Minibinder design against an ACB domain-containing protein

The target, an ACB domain-containing protein from leotiomyceta: MSAPESPEFSKALVEVKQLTKKPSNDDLLRLYALFKIGKGFEFKKSDEPSRFSFEARAKWKAWEAAYEEEGITDPAEAQKKYVELVEELKVKYEFDANKTPE

The 72-residue starting binder: QRRIRFSPAMQRVRAALKEQAEDLQELERITERALRRSRSPLERRLLERVLAYTDGQEEPLEPIIRRFDELQ

Computed backbone of the complex, before any changes:
Amino acid sequence: MSAPESPEFSKALVEVKQLTKKPSNDDLLRLYALFKIGKGFEFKKSDEPSRFSFEARAKWKAWEAAYEEEGITDPAEAQKKYVELVEELKVKYEFDANKTPE
Amino acid sequence: QRRIRFSPAMQRVRAALKEQAEDLQELERITERALRRSRSPLERRLLERVLAYTDGQEEPLEPIIRRFDELQ
């Protein structure tokens, strides 16, 4: 089920935690959707969350939009797009390569 | 230190974590199933950490696995 990670993707997964300002909810949802596809999660096997789980539904709908509407179904493509997004966010939200997760 | 008896669902999540989550979608599925059935606040918090991992919000796995071992 899990897709192999490119070196660039593995690096981006670390770098996203090194942003010094909190990304917007829209950027976080986009990161989530590309992560799920990039790791090889299959959207069609997912279950729609409860309508009362607002965060979970927003995430699921972002995943649905990337998969169904944008047609991003290949994990390698999603990993590349994730890397590109993280590079964009490093400019938008400031980045500190010396920051470590707590 | 609180200890709890793990249900079969919790044992399945623990086993999947120890396989280093080679099948993340299966790990997520069994974790969500266990969470829907759990009435223990301690179990629920731990299961939510597993789901944060499968959402890309928390790494590495070792602290999560350690917490499972501490509660059993």

The site comprised the target's N-terminus (M1, S2, E5), a helical patch (S10, L13, V14, K17), helical residues Y32, F35, K36 and K39, the G40–F41–E42 loop, and K45 and K59. The starting binder met it with residues 22–25, E28, T54 and D55. All structures and binding outcomes here were predicted by computer, and none was measured.

1. The first mutation was Q25E. Binder Q25, in helix 2, lay against target F41 and E42 and hydrogen-bonded to the E42 backbone. The predicted effect was negative. No reliable pose emerged from which to read a cause, and the starting binder remained the working design.

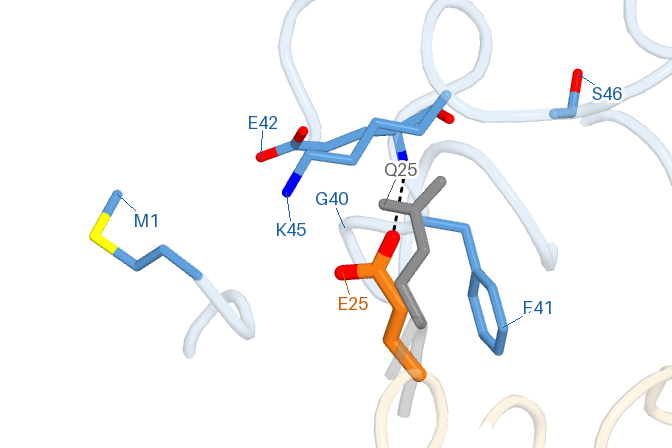
Q25E near target F41, E42 and K45, with the old side chain gray, the new one orange and target residues blue. Only one of the repeated predictions is pictured each time, with dashes for its possible hydrogen bonds; the discussion ignores those that don't recur across predictions.

2. Q25L replaced the same glutamine, with its hydrogen bond to target E42, by a hydrocarbon side chain. This was expected to enhance affinity, and the variant became the working design. L25 rested on target F41, K45 and S46, while binder R29 gained a salt bridge to target D47. Covering nonpolar surface may have outweighed the lost hydrogen bond, although several other contacts also shifted.

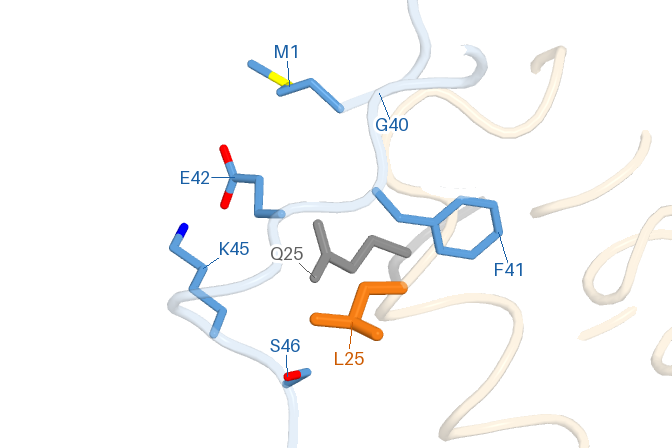
Q25L beside target F41, K45 and S46.

3. This variant combined L25E, L47A, T54L and E59F. Binder L25 had touched target F41, K45 and S46, and L47 had no steady partner. T54, in helix 3, met target F41 and made a backbone hydrogen bond to K36, while loop residue E59 lay on target L13, close to the like charge of E5. The modelled interaction became much stronger, and all four mutations were carried forward. F59 covered target S10, L13 and V14, L54 sat on F41, and E25 bonded to the E42 backbone. Exchanging a repelled acid for a ring on nonpolar surface plausibly helped, but the credit could not be divided. Glutamate at 25, predicted to be unfavorable alone, was evidently acceptable in this company.

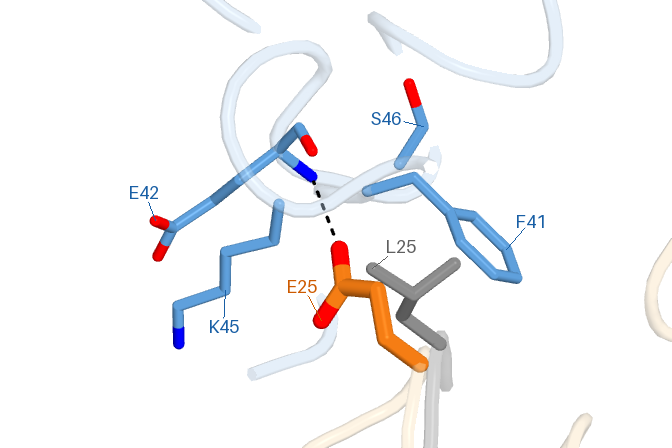
L25E with target F41, E42, K45 and S46.

4. L61K altered a helix 4 residue that had no consistent contact with the target. The variant scored above the working design and replaced it. K61 made no steady contact either, but binder E22 gained hydrogen bonds to target S2, while R29 lost its links to target K45 and D47. Any benefit was presumably indirect.

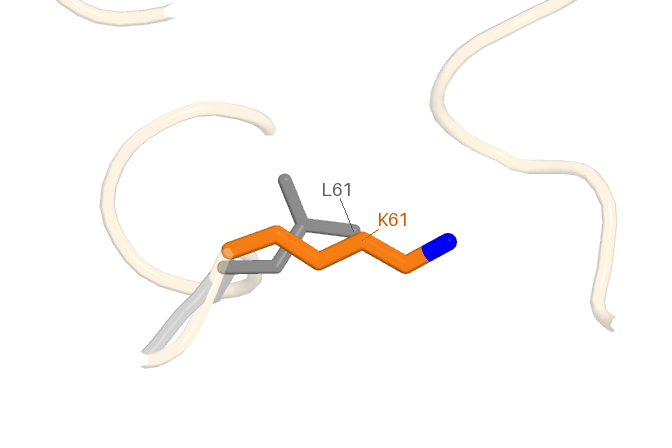
L61K, with no target residue near enough to be drawn.

5. E25D shortened the binder acid that bonded to the backbone of target E42 and leaned on K45. The change was computed to be unfavorable and was dropped. D25 kept both contacts and added F41, but binder E22 lost its salt bridge to target K39, and L24 left G40. The shorter side chain may have reached its partners only by displacing its neighbors.

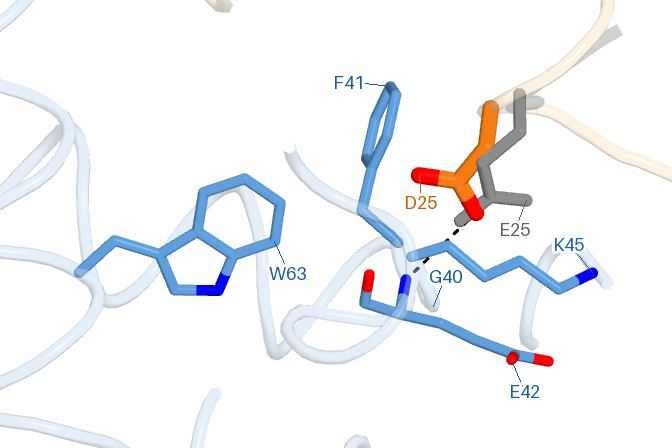
D25 after the E25D mutation, near target F41, E42 and K45.

6. L24D placed an acid where the helix 2 leucine had nestled among target S2, K39, G40 and F41. It was expected to reduce affinity sharply and was not kept. D24 retained only F41, and the hydrogen bonds from binder E22 to target S2 disappeared. A small charged group probably could neither fill this space nor pay for the water it shed.

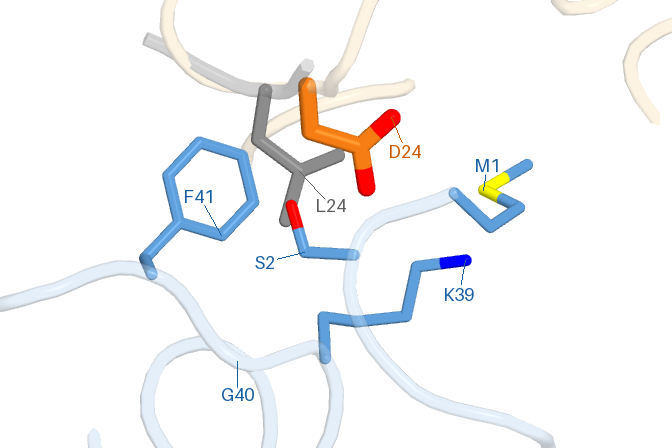
L24D among target S2, K39, G40 and F41.

7. F59P removed the binder ring that covered target S10, L13 and V14. The variant scored far below the working design. The pose shifted, P59 only grazed target K17, and binder E22 lost contacts with target S2. Proline likely left the patch exposed, and its rigid backbone may also have reshaped the loop.

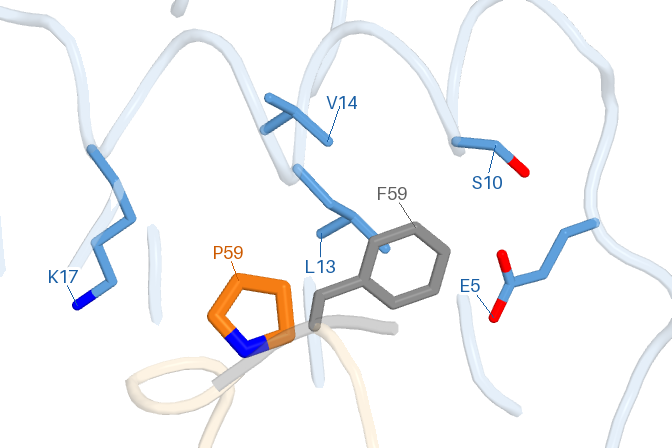
F59P at target S10, L13, V14 and K17.

8. D23T, L24V, L54F and Q57M were made together. Binder D23 had brushed target M1, L24 had filled the space beside K39 and F41, L54 had lain on F41, and Q57 had hydrogen-bonded to K17. The predicted effect was strongly negative, and the set was discarded. The complex could not be placed with confidence. Changing both leucines on target F41 while removing a polar side chain was a plausible cause, but no mutation could be singled out.

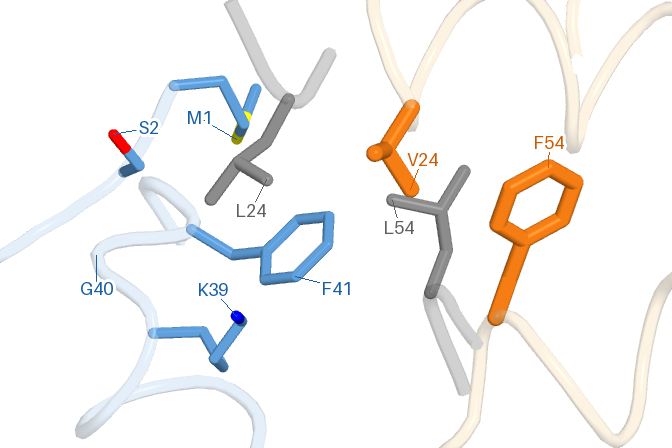
L24V and L54F near target K39, G40 and F41.

9. Next came R14Y, L54I, Q57E and F59P. Binder R14, in helix 1, had no regular partner, whereas L54 touched target F41, Q57 bonded to K17, and F59 covered the L13 patch. The modelled interaction became much weaker, with no dependable pose, so the working design stood. F59P had been heavily penalized alone and may have sufficed, leaving the other three unjudged.

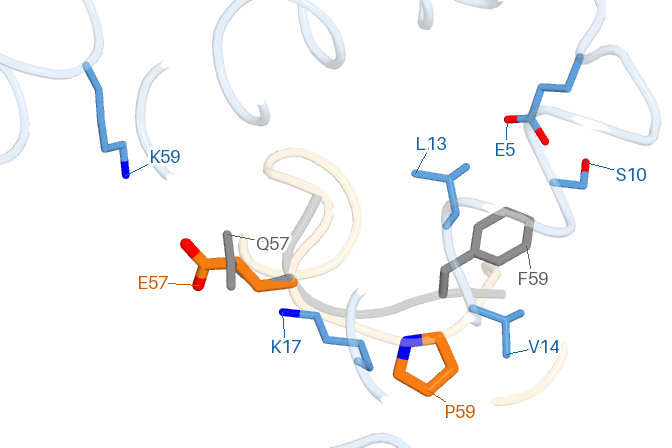
F59P and Q57E, laid onto the earlier design's pose, near target L13, V14 and K17.

10. L54T returned the binder leucine on target F41 to the original threonine. The reversion was computed to be highly unfavorable and was rejected. T54 only skimmed target F35, K36 and F41, and binder E22 lost its salt bridge to target K39. Threonine was probably too short and polar to cover the ring, suggesting that T54L had contributed in variant 3.

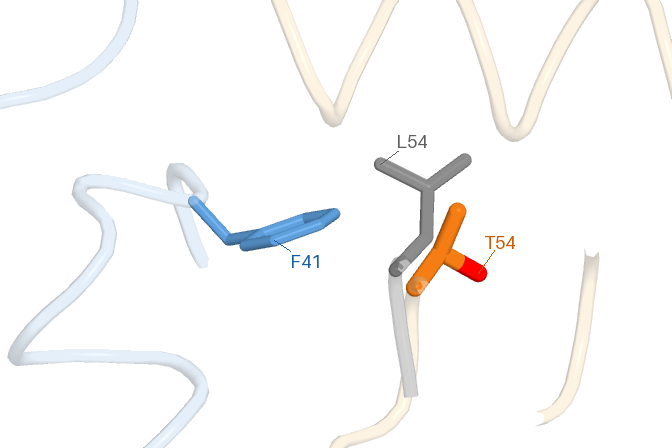
L54T next to target F41.

11. This variant carried D55E, Q57A, F59D and I65L. Binder D55 had rested on target Y32 and paired with target K59, Q57 had bonded to K17, F59 had covered the L13 patch, and I65 had no steady contact. Together they were expected to reduce affinity greatly, and none was retained. E55 preserved both contacts, but A57 lost the hydrogen bonds, and D59 kept only L13 while bringing negative charge near target E5. These last two changes seemed the likeliest causes, though neither was isolated.

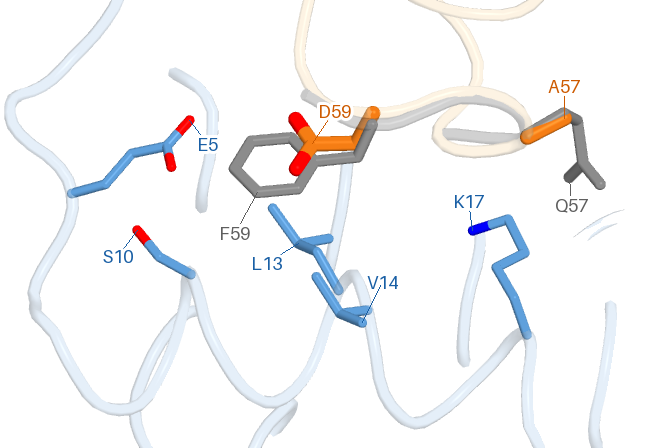
F59D and Q57A near target E5, L13, V14 and K17.

12. A21F enlarged a binder loop residue that lightly touched target M1 and S2. It scored well below the working design. The ring made only glancing contact with S2, and neighboring binder E22 lost bonds to that serine. The added bulk may have disturbed the loop's fit against the target's N-terminus.

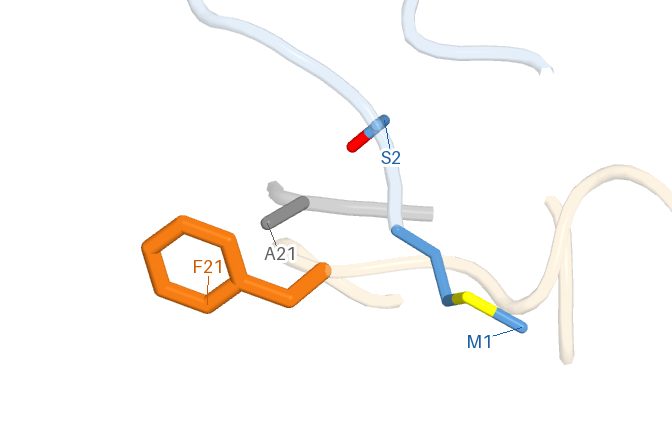
A21F beside target M1 and S2.

13. E25A, E28R, Y53D and L54N changed four contacting binder residues. E25 had engaged target E42 and K45, E28 had formed a salt bridge with K36, Y53 had lain along and hydrogen-bonded to K39, and L54 had met F41. The predicted effect was severely negative, and the variant was set aside. No credible pose was found. Arginine facing a lysine and the loss of two large packing residues could each have contributed.

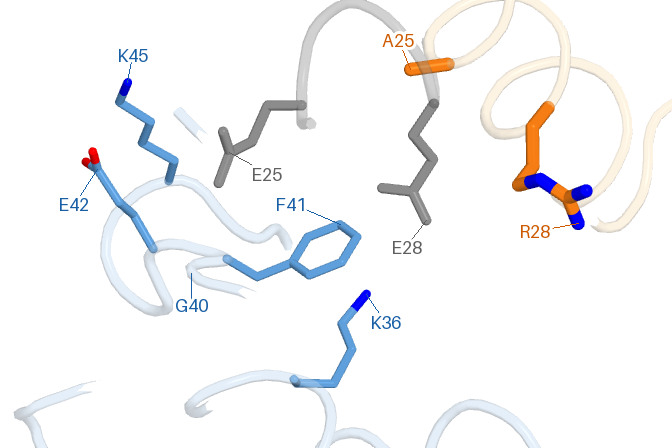
E25A and E28R, overlaid on the earlier design's pose, near target K36, E42 and K45.

14. L54M exchanged the binder leucine on target F41 for an unbranched nonpolar residue. The modelled interaction weakened, though less than with threonine, and leucine stayed. M54 still reached F41, but the salt bridge from binder E22 to target K39 was lost. Flexible methionine perhaps supplied the right chemistry with a less exact fit.

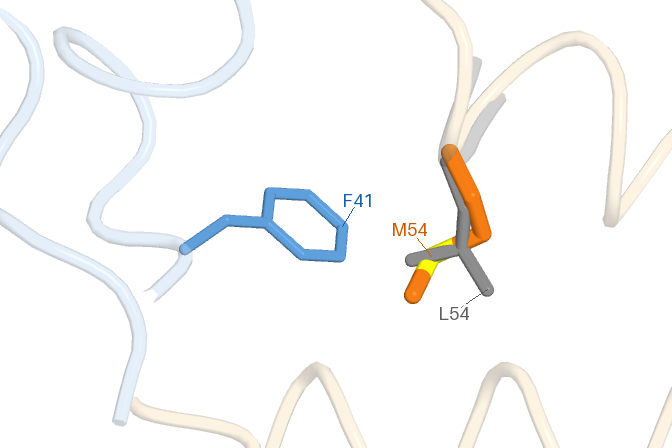
L54M against target F41.

15. L54Y put an aromatic residue in place of the same leucine, opposite target F41. This was computed to be very unfavorable and was not adopted. Y54 did contact F41, but binder E22 gave up several contacts with target S2 and bonded to the M1 backbone. The larger ring may have nudged the binder out of position, so size and shape appeared to matter along with hydrophobicity.

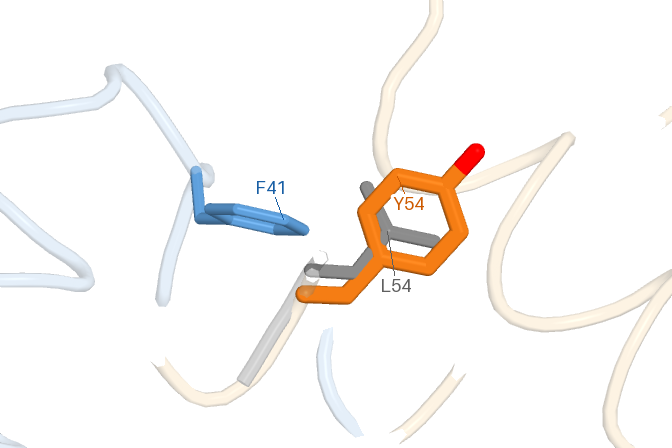
L54Y facing target F41.

16. E22F, E25Q, L54A and F59L were combined. Binder E22 had hydrogen-bonded to target S2 and paired with K39, E25 had met E42 and K45, L54 had touched F41, and F59 had spanned S10, L13 and V14. The variant scored far below the working design. Q25 kept the bond to E42, but F22 hardly reached M1 and S2, A54 no longer covered F41, and L59 touched only L13. The penalty probably reflected losses at several anchors.

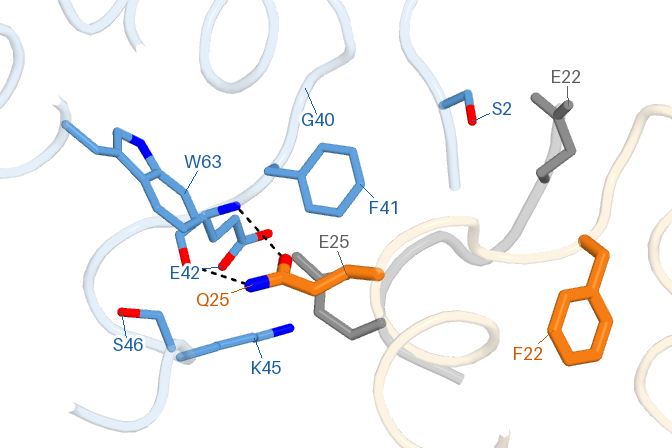
E25Q and E22F near target S2, F41 and E42.

17. L24S, D55F, G56Q and F59N followed. Binder L24 had sat among target S2 and residues 39–41, D55 had engaged Y32 and target K59, G56 had just reached K17 and F35, and F59 had covered the L13 patch. The set was expected to reduce affinity drastically and was abandoned. Its pose was too uncertain to interpret, although polar residues at 24 and 59 fitted the pattern of earlier losses.

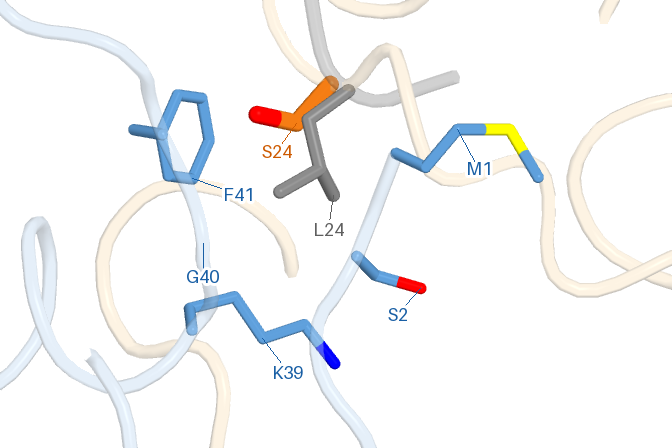
L24S, placed on the earlier design's pose, near target S2, K39, G40 and F41.

18. Y53V shrank the helix 3 tyrosine that lay along target K39 and hydrogen-bonded to it. The predicted effect was markedly negative, so tyrosine remained. V53 lost K39 and only brushed target F35, while binder E22 lost contacts with target S2. Valine presumably lacked both the reach to cover the lysine's hydrocarbon stem and a hydroxyl to bond with it.

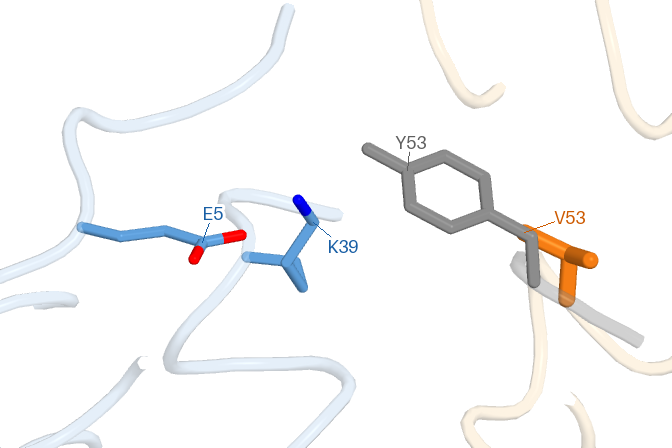
Y53V near target E5 and K39.

The best design was variant 4, carrying Q25E, L47A, T54L, E59F and L61K relative to the start. It was predicted to bind far more strongly than the starting binder, with a confidently modelled interface.

Final sequence: QRRIRFSPAMQRVRAALKEQAEDLEELERITERALRRSRSPLERRLAERVLAYLDGQEFPKEPIIRRFDELQ

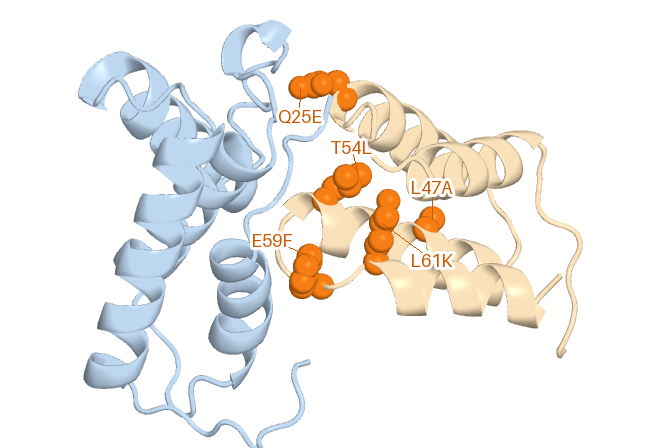
The final complex, with the target pale blue, the binder pale orange and side chains that differ from the start as orange spheres.

Against this target, the predictions favored three nonpolar anchors on the binder: L24 beside target K39, G40 and F41, L54 on F41, and F59 across S10, L13 and V14. Leucine at 54 was preferred to threonine, methionine and tyrosine. Binder Y53 supplied both a ring and a hydrogen bond for target K39.

Around these, the favored design matched polar groups to the target's lysines: binder E22 to K39, E28 to K36, D55 to K59 and Q57 to K17. These four were changed only in combinations, so their individual worth remained uncertain. Binder E22 also held target S2, and that contact eroded in many lower-scoring variants. Position 25 depended on context, with glutamate preferred to aspartate in the final setting. The predictions argued against aspartate at 24, proline at 59, a bulky ring at 21 and valine at 53, and more tentatively against an acid at 59, close to target E5.